Q: The target is cyclic pyranopterin monophosphate synthase from Aphanomyces invadans: MALPPVLRLRQLGRAAIPRRAKHGLTHVNPENQPNMVDVTEKAITERSAVARSIVRFPAGVLDSLRHDAELMSKKGPVLTTAILAGVMGAKKTSDLIPFCHPLALNDCKVTLHVQDDDSTVHIQCAVKCTGRTGVEMEALTGASIAALCVYDMCKALSHDLIIEETRLLSKTGGKAPFLHRDT

The starting design is a 67-residue minibinder: MDDIEDFFQDFLKYATDEDDFELLIEFLESWRKFVINGDDDDDYEVEEFLRLERRVRRLLRERRENQ

Predicted structure:
């Protein structure tokens, strides 16, 4: 995977900040205290995030699409296609969302569940990586793209589908929490 | 069928591990059922899908052999 220009800019920005700290560190070398702090704060952790999106269908539309464990539209199998679209969306997050770094995801899992009693499809995107950056944007993007895929494949039946809610459900692994102060 | 092939080519740019390849296989199997059971009598669409399936399976095997 070739690194995008956005990643190079972010790496240069980090180097610029440590450059000023490096001047302080070189002047403090007999003290050696900044090096201990840097080692402590450089811990790499396993990070995860789960996001959800909900697509609401007009009455009767879900029933008309139901075929065993799948929803079959004129464009093909809806749930299977949305899973793949969501995984691709999560992997493409750094190409789409400004200032998101390219990340090597350890795991990305998109699941869809049909809730017949309220005519909704519930989408979850769970992402894991190892590093210093959270993956909540990857999870949110994956859930969002899967929802759009459901909409697109079913829109011939109705334009009254509603993507009601896309939200973060959880995130873990913030062992360097100070970097997320603005959340 | 062209839209599906474009999607596969794009996904292959981002496919990096065995879970990604397994998703592609599940997708192909689900679409195979859709294409074959469509009762469209369109041998052209079935033949196009089978060519795509063979190409994707070959690419996945090559990726697995390269570790």
């Amino acid at each position: 995977m070739a690194l995008p220009p956005v990643l190079r800019l972010r790496q240069l920005g980090r180097a610029a900040i440590p450059r000023r700290a490096k001047h302080g560190l070189t002047h403090v070398n007999p003290e050696n205290q900044p090096n201990m702090v840097d080692v402590t704060e450089k811990a790499i952790t396993e990070r995860s995030a789960v996001a959800r999106s909900i697509v609401r269908f007009p009455a009767g539309v879900l029933d008309s699409l139901r075929h065993d464990a799948e929803l079959m539209s004129k464009k093909g199998p809806v749930l299977t296609t949305a899973i793949l679209a969501g995984v691709m969306g999560a992997k493409k997050t750094s190409d789409l969302i400004p200032f998101c770094h390219p990340l090597a995801l350890n795991d990305c899992k998109v699941t869809l569940h049909v809730q017949d009693d309220d005519s909704t499809v519930h989408i979850q995107c769970a992402v894991k990586c190892t590093g210093r950056t959270g993956v909540e944007m990857e999870a949110l993007t994956g859930a969002s793209i899967a929802a759009l895929c459901v909409y697109d494949m079913c829109k011939a039946l109705s334009h009254d589908l509603i993507i009601e809610e896309t939200r973060l459900l959880s995130k873990t692994g913030g062992k360097a929490p100070f970097l997320h102060r603005d959340t | 069928m062209d839209d599906i092939e474009d999607f596969f080519q794009d996904f292959l740019k981002y496919a990096t591990d065995e879970d990604d390849f397994e998703l592609l296989i599940e997708f192909l199997e689900s679409w195979r059922k859709f294409v074959i059971n469509g009762d469209d009598d369109d041998d052209y669409e079935v033949e196009e899908f089978l060519r795509l399936e063979r190409r994707v399976r070959r690419l996945l095997r090559e990726r697995r052999e390269n570790q």

How does it sit?

A: Every structure and outcome here is a computer prediction, not a measurement. The binder lays two helices against a target helix and the loop before it. From its first helix, Phe7 and Phe11 cover target Leu84 and Met88, while Tyr14 reaches target Lys91 and Lys92. Its second helix runs from Asp20, beside target Lys91, to Trp31 and Phe34 on the loop.

Q: What does Asp20→Tyr do to the binder?

A: Predicted binding is weaker. Asp20, early in the second helix, forms a salt bridge with target Lys91, which neutral tyrosine cannot replace. The mutant has no reliable placement, so blaming the lost charge is an inference.

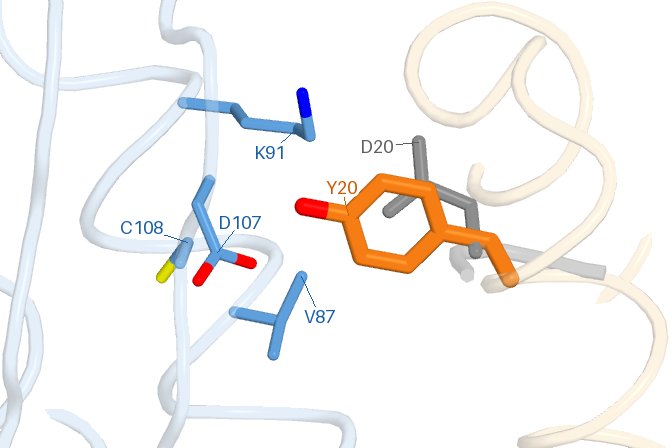
Asp20→Tyr near target Val87, Lys91, Asp107 and Cys108, with the old side chain gray, the new one orange and target residues blue. The close-ups each come from a single predicted structure, whose polar contacts are dashed; some don't hold up in repeat predictions, and the text doesn't count them.

Q: And Ser30→Ala, further along that helix?

A: This is predicted to be beneficial, and the mutant becomes the reference. Both side chains rest against target Pro77 and Thr80. Alanine favors helices and has no hydroxyl to bury, which may outweigh binder Leu23 losing touch with target Val87.

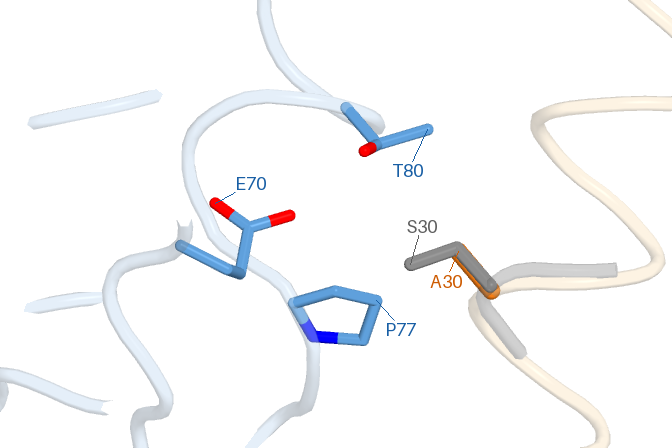
Ser30→Ala with target Glu70, Pro77 and Thr80.

Q: With Ala30 in place, how does Phe27→His fare?

A: Predicted binding is far weaker. Phe27, midway along the second helix, lies against target Thr81 and Leu84. Histidine is smaller and more polar, probably a poor match for that patch, though the mutant's position is too uncertain to read contacts from.

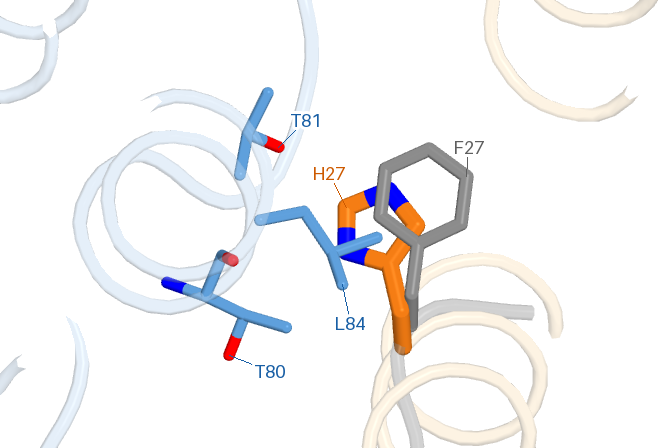
Phe27→His with target Thr80, Thr81 and Leu84.

Q: What about Phe34→Trp?

A: It is predicted to be advantageous and joins Ala30 in the reference. Phe34 covers the target loop at Met72, Lys75, Gly76 and Pro77. Tryptophan keeps these contacts, reaches Lys74 and hydrogen-bonds to the backbone of Ser73. Its broader ring and NH donor seem to suit the loop, although binder Tyr14 loses a hydrogen bond to target Asp95.

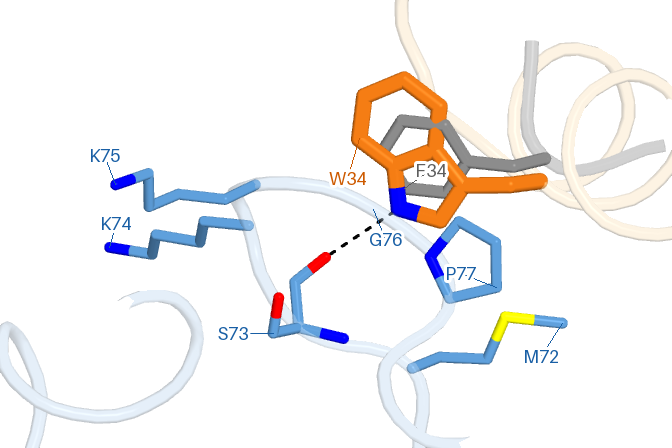
Phe34→Trp against the target loop from Met72 to Pro77.

Q: One turn back, what comes of Trp31→Leu?

A: Binding is predicted to be weaker. Trp31 spans target Lys75, Gly76, Pro77 and Met153 and hydrogen-bonds to Thr81, whereas leucine only grazes Pro77. Contacts gained by binder Tyr14 and Leu23 apparently cannot make up for the missing ring.

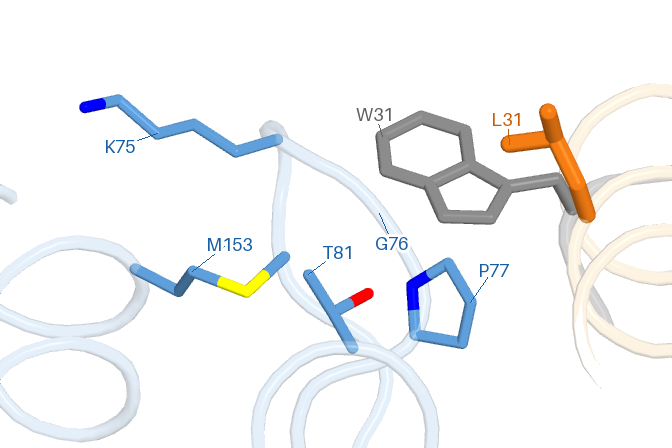
Trp31→Leu with target Lys75, Gly76, Pro77, Thr81 and Met153.

Q: In the first helix, what does Phe11→Tyr do?

A: The change is predicted to be strongly deleterious. Phe11 nestles against target Leu84, Val87 and Met88. Tyrosine loses Val87, and its hydroxyl finds no target partner, a likely cost on so hydrophobic a surface. Binder Tyr14 and Leu23 gain contacts without rescuing it.

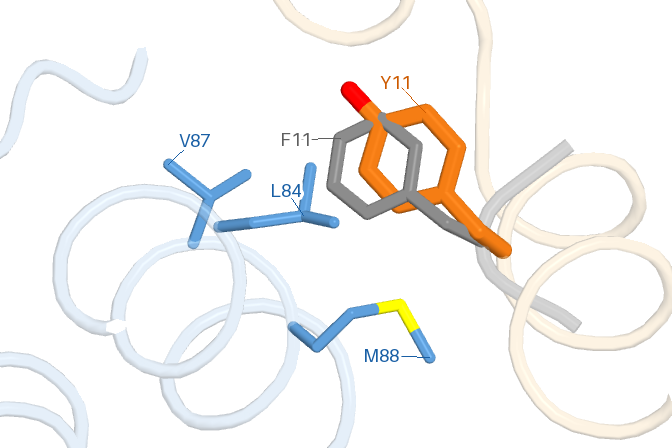
Phe11→Tyr with target Leu84, Val87 and Met88.

Q: How about Glu26→Gln, in the second helix?

A: Predicted binding is much weaker. Either residue merely brushes target Thr80, and binder Phe27 even gains contact with that threonine. The change removes a negative charge, but the contacts do not explain the drop.

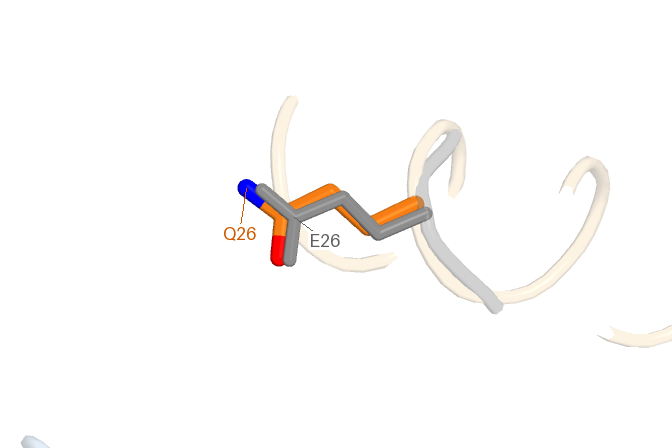
Glu26→Gln, with no target residue close enough to be drawn.

Q: And Asp20→Pro?

A: It is predicted to be severely damaging, and the mutant cannot be placed with confidence. Like tyrosine, proline cannot form the salt bridge to target Lys91. It also restricts the backbone and lacks an amide hydrogen, which may disturb the helix.

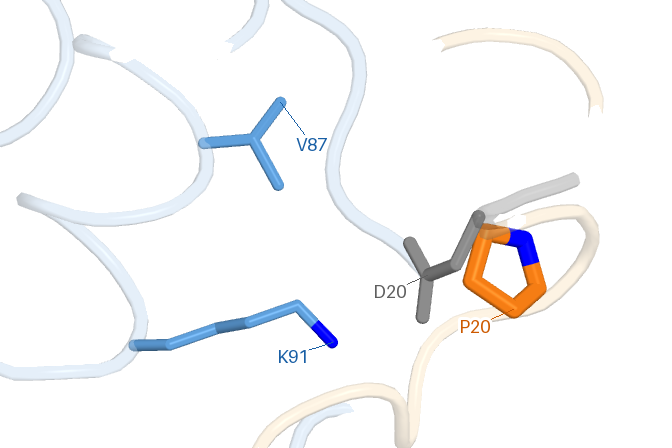
Asp20→Pro laid onto the earlier design's pose, with target Val87 and Lys91.

Q: What does Phe27→His do now that the reference carries Trp34?

A: Again, predicted binding is far weaker. Histidine keeps phenylalanine's contacts with target Thr81 and Leu84, adds Thr80, and hydrogen-bonds to Thr81's side chain and backbone. Binder Leu23 gains contacts too. A richer set of contacts need not help: the new bonds may not repay the cost of burying a polar ring.

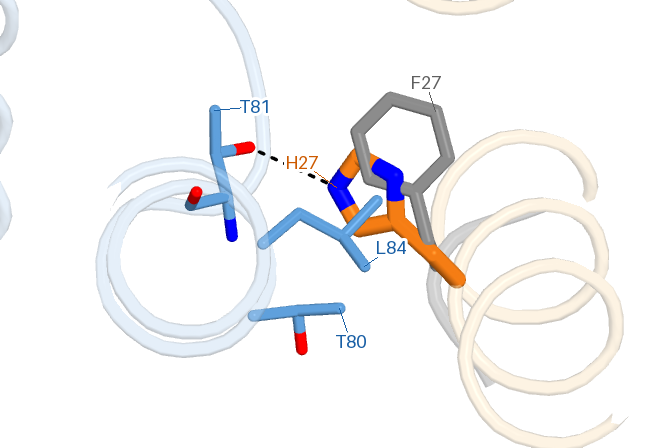
Phe27→His with target Thr80, Thr81 and Leu84.

Q: Back in the first helix, what about Tyr14→Leu?

A: Predicted binding is stronger, so Leu14 is carried forward. Like tyrosine, leucine lies against target Met88, Lys91 and Lys92 and keeps the backbone hydrogen bond to Lys91. Elsewhere, binder Phe7 gains target Ala85, while binder Asp10 loses its salt bridge to Lys92. A smaller side chain may let the helix settle better.

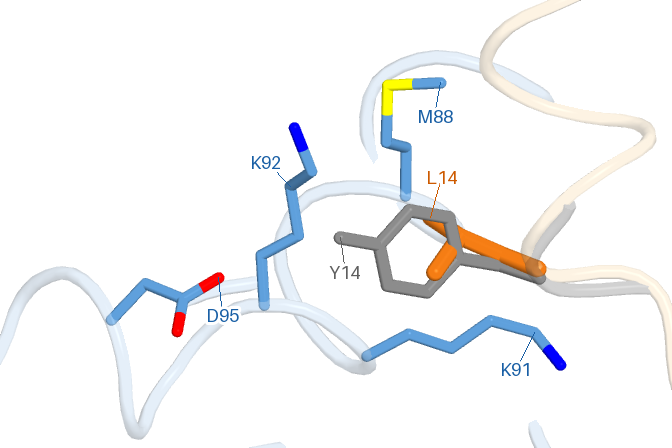
Tyr14→Leu with target Met88, Lys91, Lys92 and Asp95.

Q: How does Phe27→His fare alongside Leu14?

A: Here too it is predicted to be strongly deleterious. Histidine trades target Thr81 for Thr80 and Ile83, keeps Leu84, and hydrogen-bonds to Thr80's backbone. Binder Phe7, Asp19 and Ala30 lose their respective contacts with target Ala85, Lys109 and Pro77, suggesting that the binder shifts.

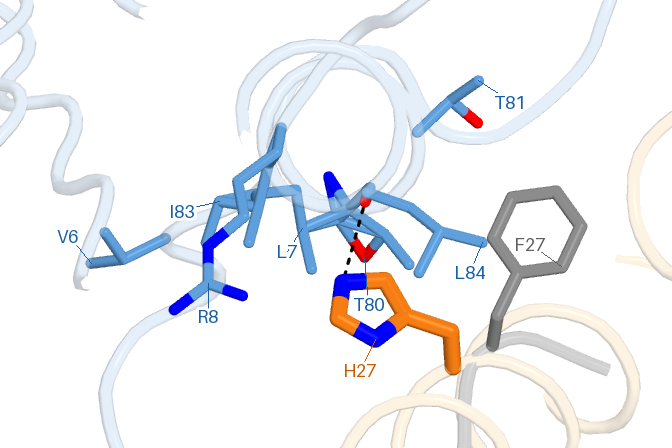
Phe27→His with the old binder laid onto the new pose, showing target Val6, Leu7, Arg8, Thr80, Thr81, Ile83 and Leu84.

Q: And Trp31→Leu on this reference?

A: Predicted binding becomes much weaker. Leucine holds target Pro77 but gives up Lys75, Gly76 and the hydrogen bond to Thr81. Binder Phe7 and Asp19 also lose contacts, while Leu23 and Phe27 gain some. As before, leucine seems too small to stand in for tryptophan, and it has no side-chain donor.

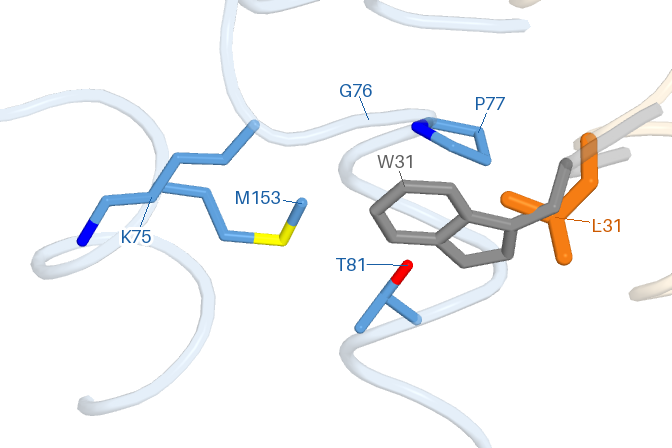
Trp31→Leu with target Lys75, Gly76, Pro77, Thr81 and Met153.

Q: What does Gly38→Phe do, late in the second helix?

A: It is predicted to be neutral, and the reference keeps glycine. Gly38 has no consistent contact with the target, whereas phenylalanine reaches target Met72. A hydrophobic contact at this edge appears to add little.

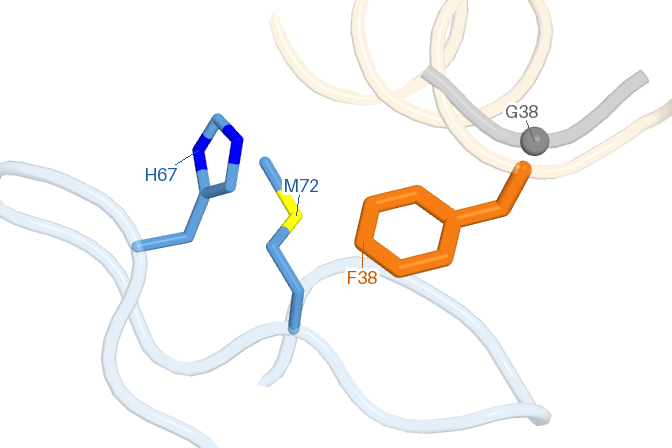
Gly38→Phe with target His67 and Met72.

Q: What about Leu14→Val?

A: Valine is predicted to be tolerated, with no clear gain, so leucine stays. The shorter side chain lets go of target Met88 and Lys92, but contact with Lys91 and the backbone hydrogen bond remain. Leucine's earlier advantage may therefore owe more to shedding tyrosine's ring than to its own reach.

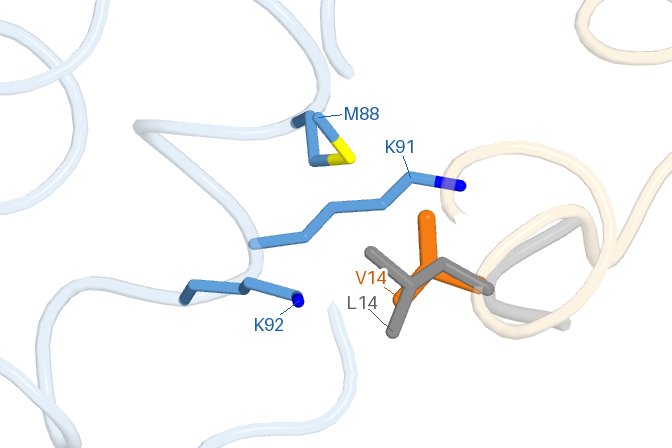
Leu14→Val with target Met88, Lys91 and Lys92.

Q: And Asn37→Leu?

A: This is predicted to be highly damaging and is not kept. Asn37, late in the second helix, only skims target His67 and Met72, and the mutant has no dependable placement. A polar side chain gives way to a hydrophobic one, but such faint contacts do not account for the result.

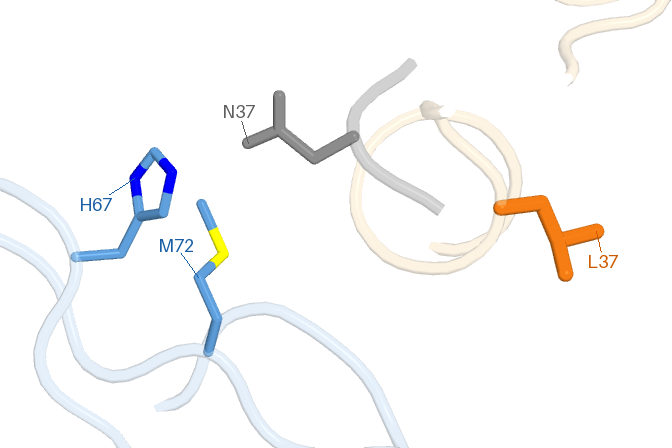
Asn37→Leu laid onto the earlier design's pose, with target His67 and Met72.

Q: Which design is best overall?

A: The one with Tyr14→Leu + Ser30→Ala + Phe34→Trp. Its interface is confidently modelled, and its predicted binding is far stronger than the starting design's.

Its sequence is: MDDIEDFFQDFLKLATDEDDFELLIEFLEAWRKWVINGDDDDDYEVEEFLRLERRVRRLLRERRENQ

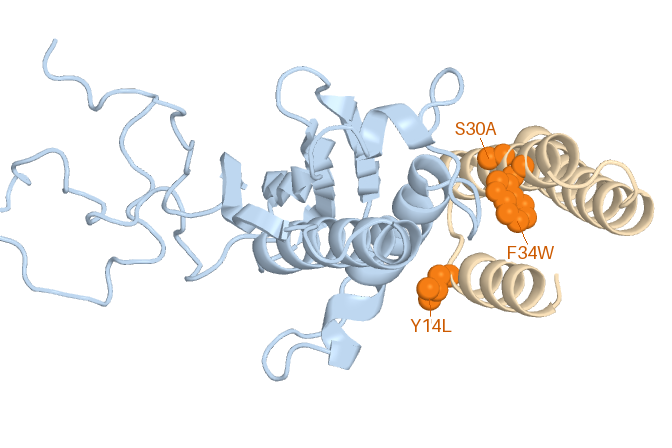
The final complex, with the target pale blue, the binder pale orange and side chains that differ from the start as orange spheres.

Q: So what does this target want from a binder?

A: The predictions favor nonpolar cover for the target helix around Leu84, Val87 and Met88, supplied by binder Phe11 and Phe27 with Phe7 and Leu23 alongside. On the target loop from Met72 to Pro77, they favor tryptophan at binder positions 31 and 34, each offering a broad ring and a hydrogen bond, with a small alanine at 30. Around target Lys91, they favor binder Asp20 for the salt bridge and a modest aliphatic residue, leucine or valine, at 14.

They argue against a hydroxyl on the ring at binder position 11, histidine at 27, shrinking Trp31 to leucine, and giving up Asp20's charge. They also favor keeping binder Glu26 and Asn37, although neither makes much contact with the target.